A phenylalanine perched on a loop marked one edge of the binding site, a surface otherwise built mostly from helices, with leucines and isoleucines lying among charged side chains. The target was a VapC toxin family PIN domain ribonuclease from Cytophagales, and the binder was a 63-residue minibinder. Every structure here was a computer model, and every binding outcome a prediction drawn from such models.

Target sequence: MAKPINFLLDSNIWLERLLEQEKSEEVGQLLATVPAHQLGISDFSLHSIGVILFKLKRAELFNRFITDLFSEGNVMLYRLSVNEHVTMLDVSSRYNLDFDDSYQYQLTKRNGLEFVTFDSDFNRTDLMPLSPLTALELFRKL

Starting binder: MRARRRSRRRRTPAERARLERLERQEDKLAVAFFRKYGGYDGAIELDEDPEFQRLEAEVEALQ

Modelled complex:
Amino acid sequence: MAKPINFLLDSNIWLERLLEQEKSEEVGQLLATVPAHQLGISDFSLHSIGVILFKLKRAELFNRFITDLFSEGNVMLYRLSVNEHVTMLDVSSRYNLDFDDSYQYQLTKRNGLEFVTFDSDFNRTDLMPLSPLTALELFRKL
Amino acid sequence: MRARRRSRRRRTPAERARLERLERQEDKLAVAFFRKYGGYDGAIELDEDPEFQRLEAEVEALQ
Repeated sequence: MAKPINFLLDSNIWLERLLEQEKSEEVGQLLATVPAHQLGISDFSLHSIGVILFKLKRAELFNRFITDLFSEGNVMLYRLSVNEHVTMLDVSSRYNLDFDDSYQYQLTKRNGLEFVTFDSDFNRTDLMPLSPLTALELFRKL
Repeated sequence: MRARRRSRRRRTPAERARLERLERQEDKLAVAFFRKYGGYDGAIELDEDPEFQRLEAEVEALQ
């Protein structure tokens, strides 16, 4: 019996698609292929994206994003418990990660997720970070 | 199209096309700042950036 794969998509992945940047179509293929309930976003990413979209005066785009992910889709929202925040210092120190990356790392490990990012900083961790294309390749093997 | 409009007057098709190009330039800049500083600090740094301020002024001129 094949194990389900559940992905956590980093803030930069979502933003690349939302603002139609260079790799928007690559992200779009992943989003169109993987069932929504196997895609995830952290509360941290959601808030960070909200901050920048409101700065750009695109609150309607943020509202559409929320609707697409949670009302029309069943994208998973991940958050650390209070206690799980306490252990982030160990992660940060071990891998020389800032708070943002340590939070994503912890969520990835705690929930047995596959982490999708453009950020090379995670290459120094014990995660196997994936590009959107590599994530899609992994999904299709199963 | 992103919903970034003002209600004070109707825009011509040419003005709408220019606004779209300005918004794409702002989006590209915002993503660069987000990648460099993260979402919270990126928003602060973007707001103080001279190129972003210039783009915002051009957007305002199309009101």

Each step mutated the working design, the best binder up to that point, and was judged against it.

## Step 1: Positions 35 and 42

The binder's Arg35 went to Ile and Gly42 to Met. Arg35 had formed a salt bridge with target Glu16 and rested on Phe118, while Gly42 had grazed target Ile52. Against the working design, the pair likely lost on predicted binding and was dropped. Met42 packed on Ile52, but Ile35 found no steady partner, and binder contacts with target Val51 and Lys55 disappeared. Losing arginine's reach and charge may have contributed.

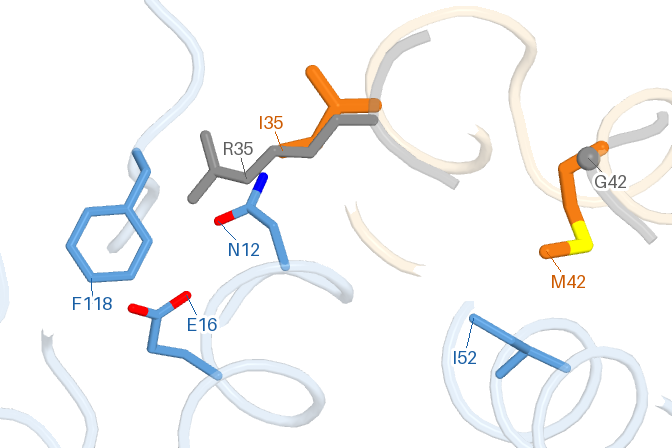
Arg35 to Ile and Gly42 to Met near target Glu16, Ile52 and Phe118, with old side chains gray, new ones orange and target residues blue. Each close-up shows one of several predicted models, with close polar atoms joined by dashes; only those that persist from model to model count as bonds in the text.

## Step 2: Position 39

Gly39, in the binder's second helix and barely within reach of target Ser48 and Val51, became Phe. In the presence of this mutation, predicted binding appeared greatly diminished. The ring packed on target Ser11, Phe44 and Ser48, yet added contact need not mean better fit. Glycine has no side chain, and may have allowed a close approach that the ring obstructed.

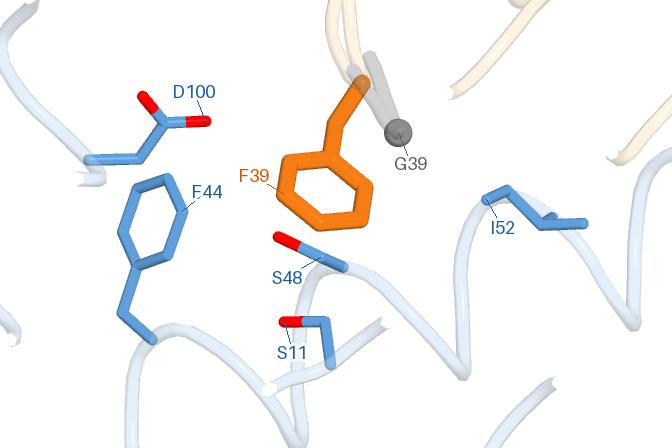
Gly39 to Phe near target Ser11, Phe44 and Ser48.

## Step 3: Positions 28 and 30

In the binder's first helix, Lys28 went to Thr and Ala30 to Leu. Lys28 had brushed target Gln21, and Ala30 had sat against Ile52 and Leu56. Versus the working design, this variant was probably the weaker binder in the model. Thr28 hydrogen-bonded to Gln21 and Leu30 added target Leu19, but salt bridges to target Glu16, Lys55 and Lys57 vanished. The larger leucine may have shifted the binder, though neither mutation was tested alone.

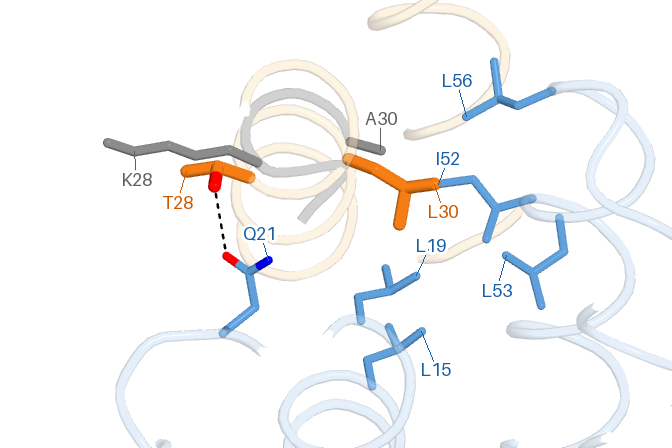
Lys28 to Thr and Ala30 to Leu near target Leu19, Gln21, Ile52 and Leu56.

## Step 4: Position 26

The binder's Glu26, which only skimmed target Leu56, became Val. Seemingly, predicted affinity was about the same, and the working design stood. Valine skimmed Leu56 too, and binder Ala30 lost touch with target Ile52. So peripheral a position apparently had little use for its charge.

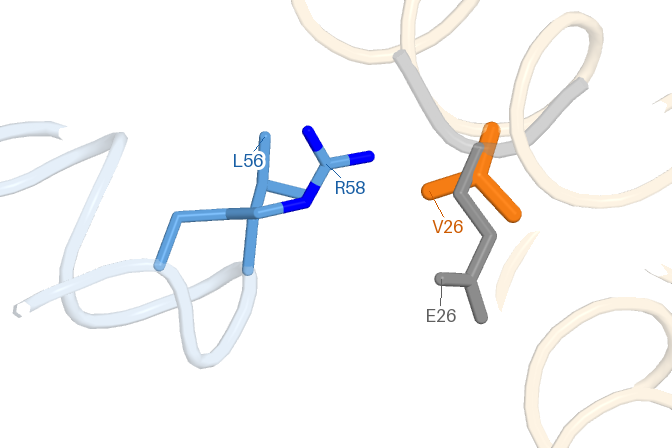
Glu26 to Val near target Leu56 and Arg58.

## Step 5: Position 4

Arg4, in a binder loop and close to the like charge of target Lys57, became Tyr. Carrying this mutation, the binder was predicted to be little different from the working design. Tyr4 made no lasting contact. Repulsion between exposed, mobile side chains was probably too mild for its removal to matter.

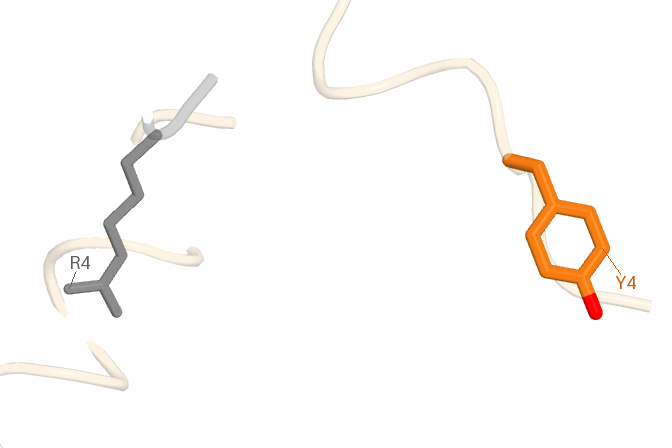
Arg4 to Tyr, with the old binder laid onto the new pose and no target residue close enough to draw.

## Step 6: Positions 27 and 47

The binder's Asp27 went to Glu and Asp47 to Arg. Asp27 had packed on target Leu19 and paired with Arg58, while Asp47 had lain against target Lys55 in a salt bridge. With both mutations in place, predicted binding was far weaker. Glu27 preserved both interactions, whereas Arg47 set a positive charge beside Lys55. That switch from attraction to repulsion was the likelier cause.

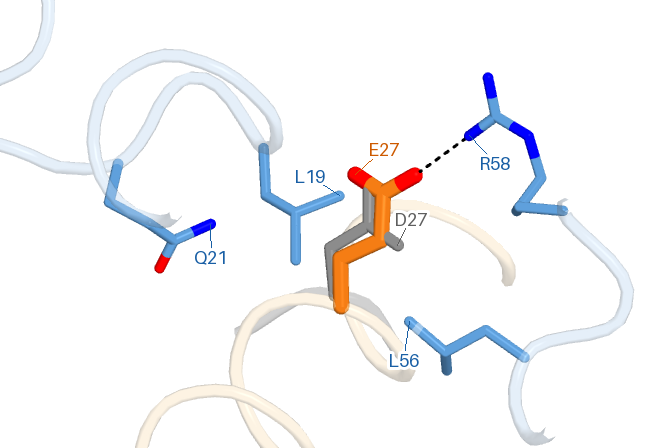
Asp27 to Glu near target Leu19 and Arg58.

## Step 7: Positions 23 and 27

The binder's Glu23 and Asp27 each went to Leu. Glu23 had no regular partner, while Asp27 had engaged target Leu19 and Arg58. Against the working design, the pair likely lost heavily on predicted binding. The model could not place this binder reliably, leaving no contacts to explain the loss.

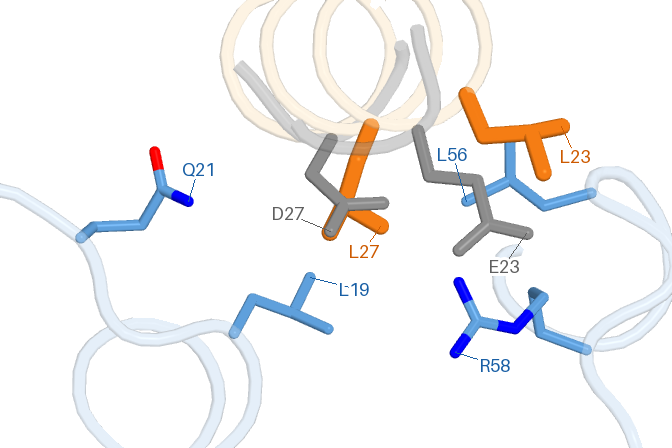
Glu23 to Leu and Asp27 to Leu near target Leu19 and Arg58.

## Step 8: Positions 27 and 28

The binder's Asp27, partner to target Leu19 and Arg58, went to Lys, and Lys28, at the fringe of target Gln21, went to His. In their presence, predicted binding appeared essentially unaffected, so neither was kept. Lys27 still packed on Leu19 and, although near the like charge of Arg58, formed a salt bridge with target Glu20. His28 hydrogen-bonded to Gln21. These new interactions may have offset the lost one.

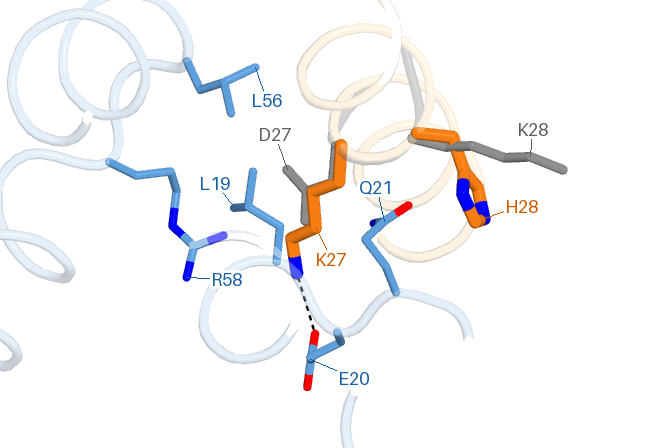
Asp27 to Lys and Lys28 to His near target Leu19, Glu20, Gln21 and Arg58.

## Step 9: Positions 26 and 40

The binder's Glu26 went to Ser and Tyr40 to Asn. Glu26 had grazed target Leu56, and Tyr40 had packed on Phe44 and Val51. Versus the working design, the variant was predicted to be about as good a binder, and was set aside. Ser26 still grazed Leu56, while Asn40 only brushed target His47 and Val51. The tyrosine's packing therefore seemed dispensable.

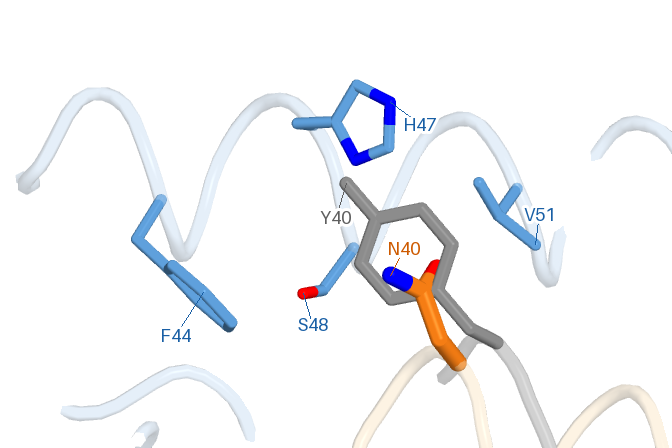
Tyr40 to Asn near target Phe44, His47 and Val51.

## Step 10: Positions 26 and 40

The binder's Glu26, on the margin of target Leu56, went to Met, and Tyr40, lying on target Phe44 and Val51, went to His. Seemingly, predicted affinity was higher, and this variant became the working design. Met26 barely met Leu56, and His40 packed on Val51 alone. The contacts did not explain the gain, and neither mutation could be credited separately.

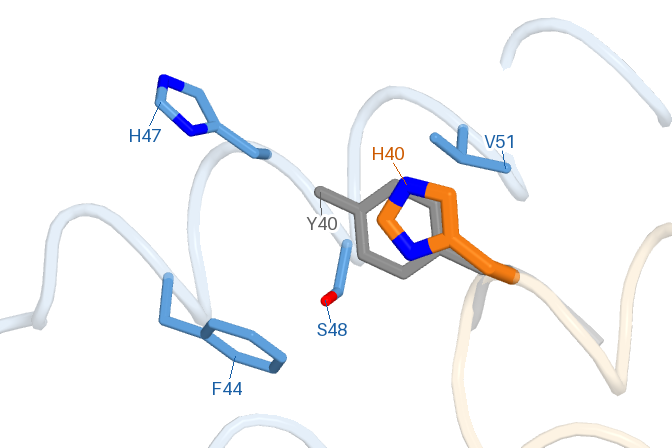
Tyr40 to His near target Phe44, His47 and Val51.

## Step 11: Positions 27 and 34

The binder's Asp27 and Phe34 each went to Asn. Asp27 had contacted target Leu19 and Arg58, and Phe34 had spread across Ser11, Asn12, Leu15, Ser48 and Ile52. Carrying both mutations, the binder was predicted to match the working design, which stayed. Asn27 retained only Leu19, and Asn34 only Leu15 and Ile52. Perhaps in compensation, binder Arg35 gained packing on target Phe118, and the backbone of binder Gly39 hydrogen-bonded to target Asp100.

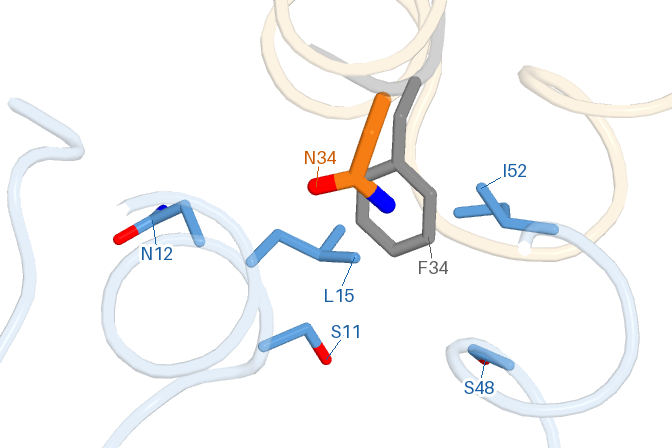
Phe34 to Asn near target Leu15, Ser48 and Ile52.

## Step 12: Position 31

Val31, in the binder's first helix and resting on target Leu19 and Gln21, became Tyr. With this mutation in place, predicted binding was stronger, and it joined the working design. Tyr31 packed on target Asn12, Leu15, Glu16 and Gln21, and hydrogen-bonded to Glu16 and the backbone of Asn12. Tyrosine probably suited this mixed surface because its ring covered nonpolar atoms while its hydroxyl reached polar partners.

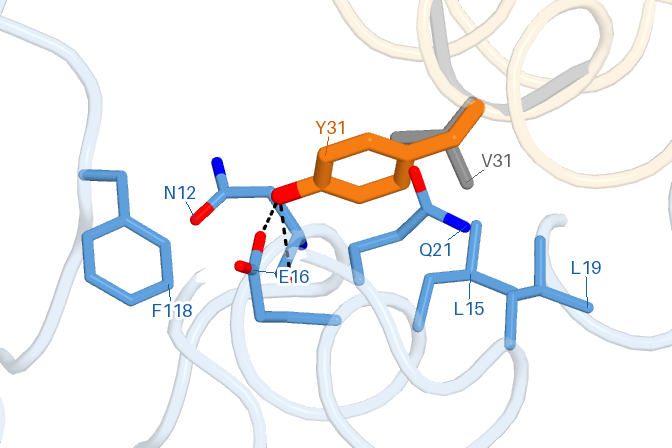
Val31 to Tyr near target Asn12, Leu15, Glu16 and Gln21.

## Step 13: Position 30

The binder's Ala30, by then packed only against target Leu56, became Tyr. Against the working design, it likely lost by a wide margin on predicted binding. No trustworthy bound arrangement emerged. Together with the leucine in step 3, this suggested a space too tight for large side chains.

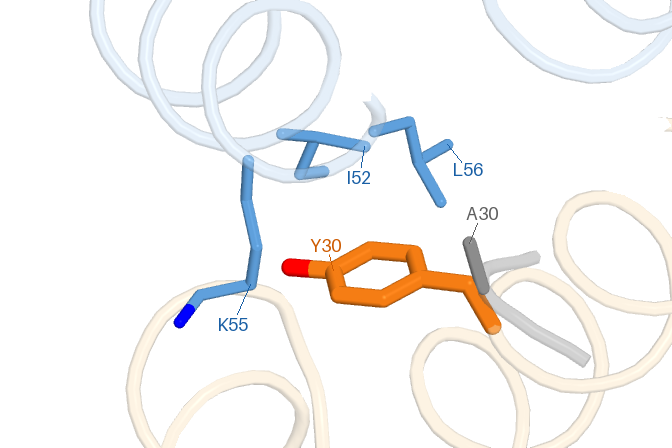
Ala30 to Tyr near target Ile52, Lys55 and Leu56.

## Step 14: Positions 27 and 39

The binder's Asp27 went to Ser and Gly39 to Met. Asp27 had engaged target Leu19 and Arg58, while Gly39 had lightly touched Ser48, Val51 and Ile52. In the presence of the pair, predicted binding appeared diminished. Ser27 kept only Leu19. Met39 packed on target Ser11, Leu15, Phe44, Ser48 and Ile52, but binder Ala43 and Asp47 no longer packed on target Lys55. Since position 27 had tolerated losing its salt bridge before, bulk at 39 was the likelier problem.

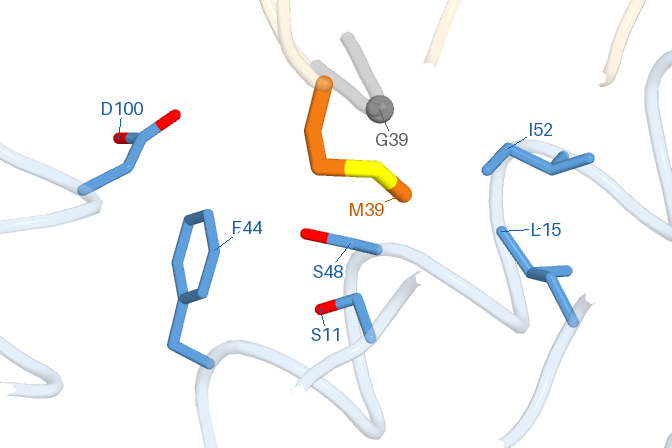
Gly39 to Met near target Ser11, Leu15, Phe44, Ser48 and Ile52.

## Step 15: Position 31

The binder's Tyr31, with its packing and hydrogen bonds around target Asn12 and Glu16, became Arg. Versus the working design, this variant was predicted to be much the weaker binder. Arg31 packed on target Leu15 and Gln21 and formed a salt bridge with Glu16, but lost Asn12. A flexible, charged chain apparently could not replace the ring's fit and its bond to the target backbone.

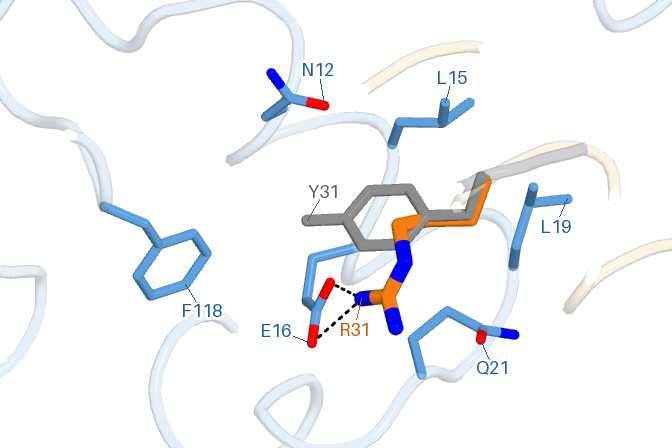
Tyr31 to Arg near target Asn12, Leu15, Glu16 and Gln21.

## Step 16: Position 21

Arg21, in the binder's first helix and without a steady target partner, became Glu. Seemingly, predicted affinity was about the same, and the mutation was not kept. Glu21 also stayed clear of the target, which probably explained why reversing the charge mattered so little.

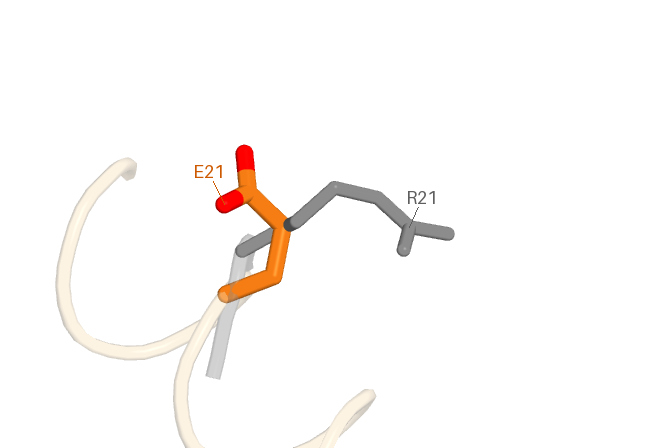
Arg21 to Glu, with no target residue close enough to draw.

## Step 17: Position 10

Arg10, a binder loop residue with no persistent target contact, became Asn. Carrying it, the binder was predicted to be no different from the working design. Asn10 found no partner either, consistent with a position outside the interface.

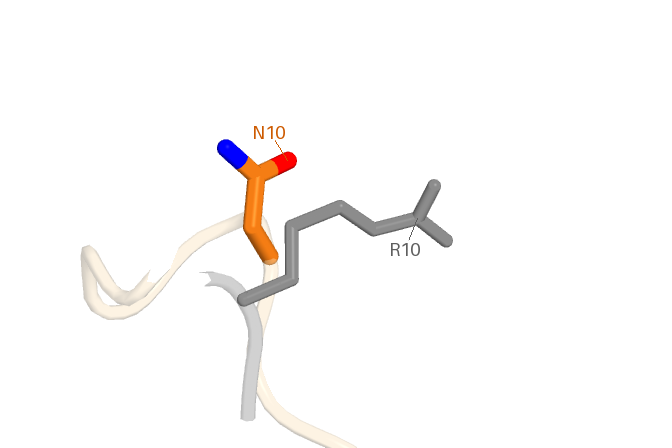
Arg10 to Asn, with the old binder laid onto the new pose and no target residue close enough to draw.

## What the target wanted

The best design came from step 12 and carried Glu26 to Met, Val31 to Tyr and Tyr40 to His. It was predicted to bind far better than the starting design, with a confidently modelled interface.

Final binder: MRARRRSRRRRTPAERARLERLERQMDKLAYAFFRKYGGHDGAIELDEDPEFQRLEAEVEALQ

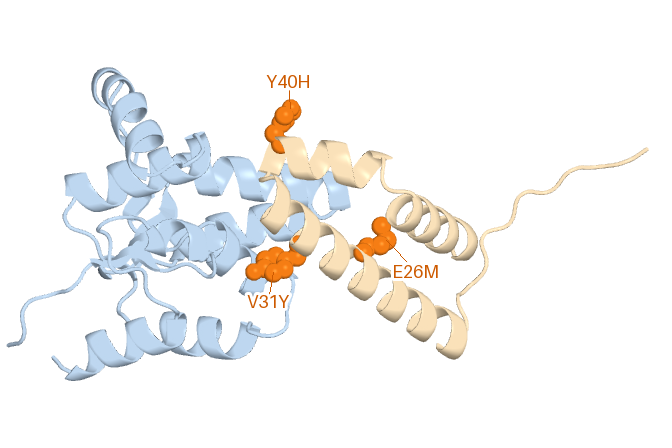
The whole final complex, with the target pale blue, the binder pale orange and side chains that differ from the start as orange spheres.

The predictions favored tyrosine at binder position 31, packing and hydrogen-bonding around target Asn12, Leu15, Glu16 and Gln21. Beside it, binder Phe34 covered target Leu15 and Ile52, though asparagine was tolerated in one pairing, and binder Arg35 reached target Asn12 and the Phe118 backbone. Binder Ala30 and Phe52 supplied nonpolar contact with target Leu56, while Ala43 and the acidic Asp47 held target Lys55.

Binder Met26 and His40 were favored as a pair. Position 27 accepted several polar side chains in combination with other mutations, each still touching target Leu19, and changes at 4, 10 and 21 mattered little. Above all, the predictions favored keeping binder positions 30 and 39 small and avoiding arginine at 31. With less certainty, they also argued against a positive charge at 47, isoleucine at 35, and leucines at 23 and 27 together.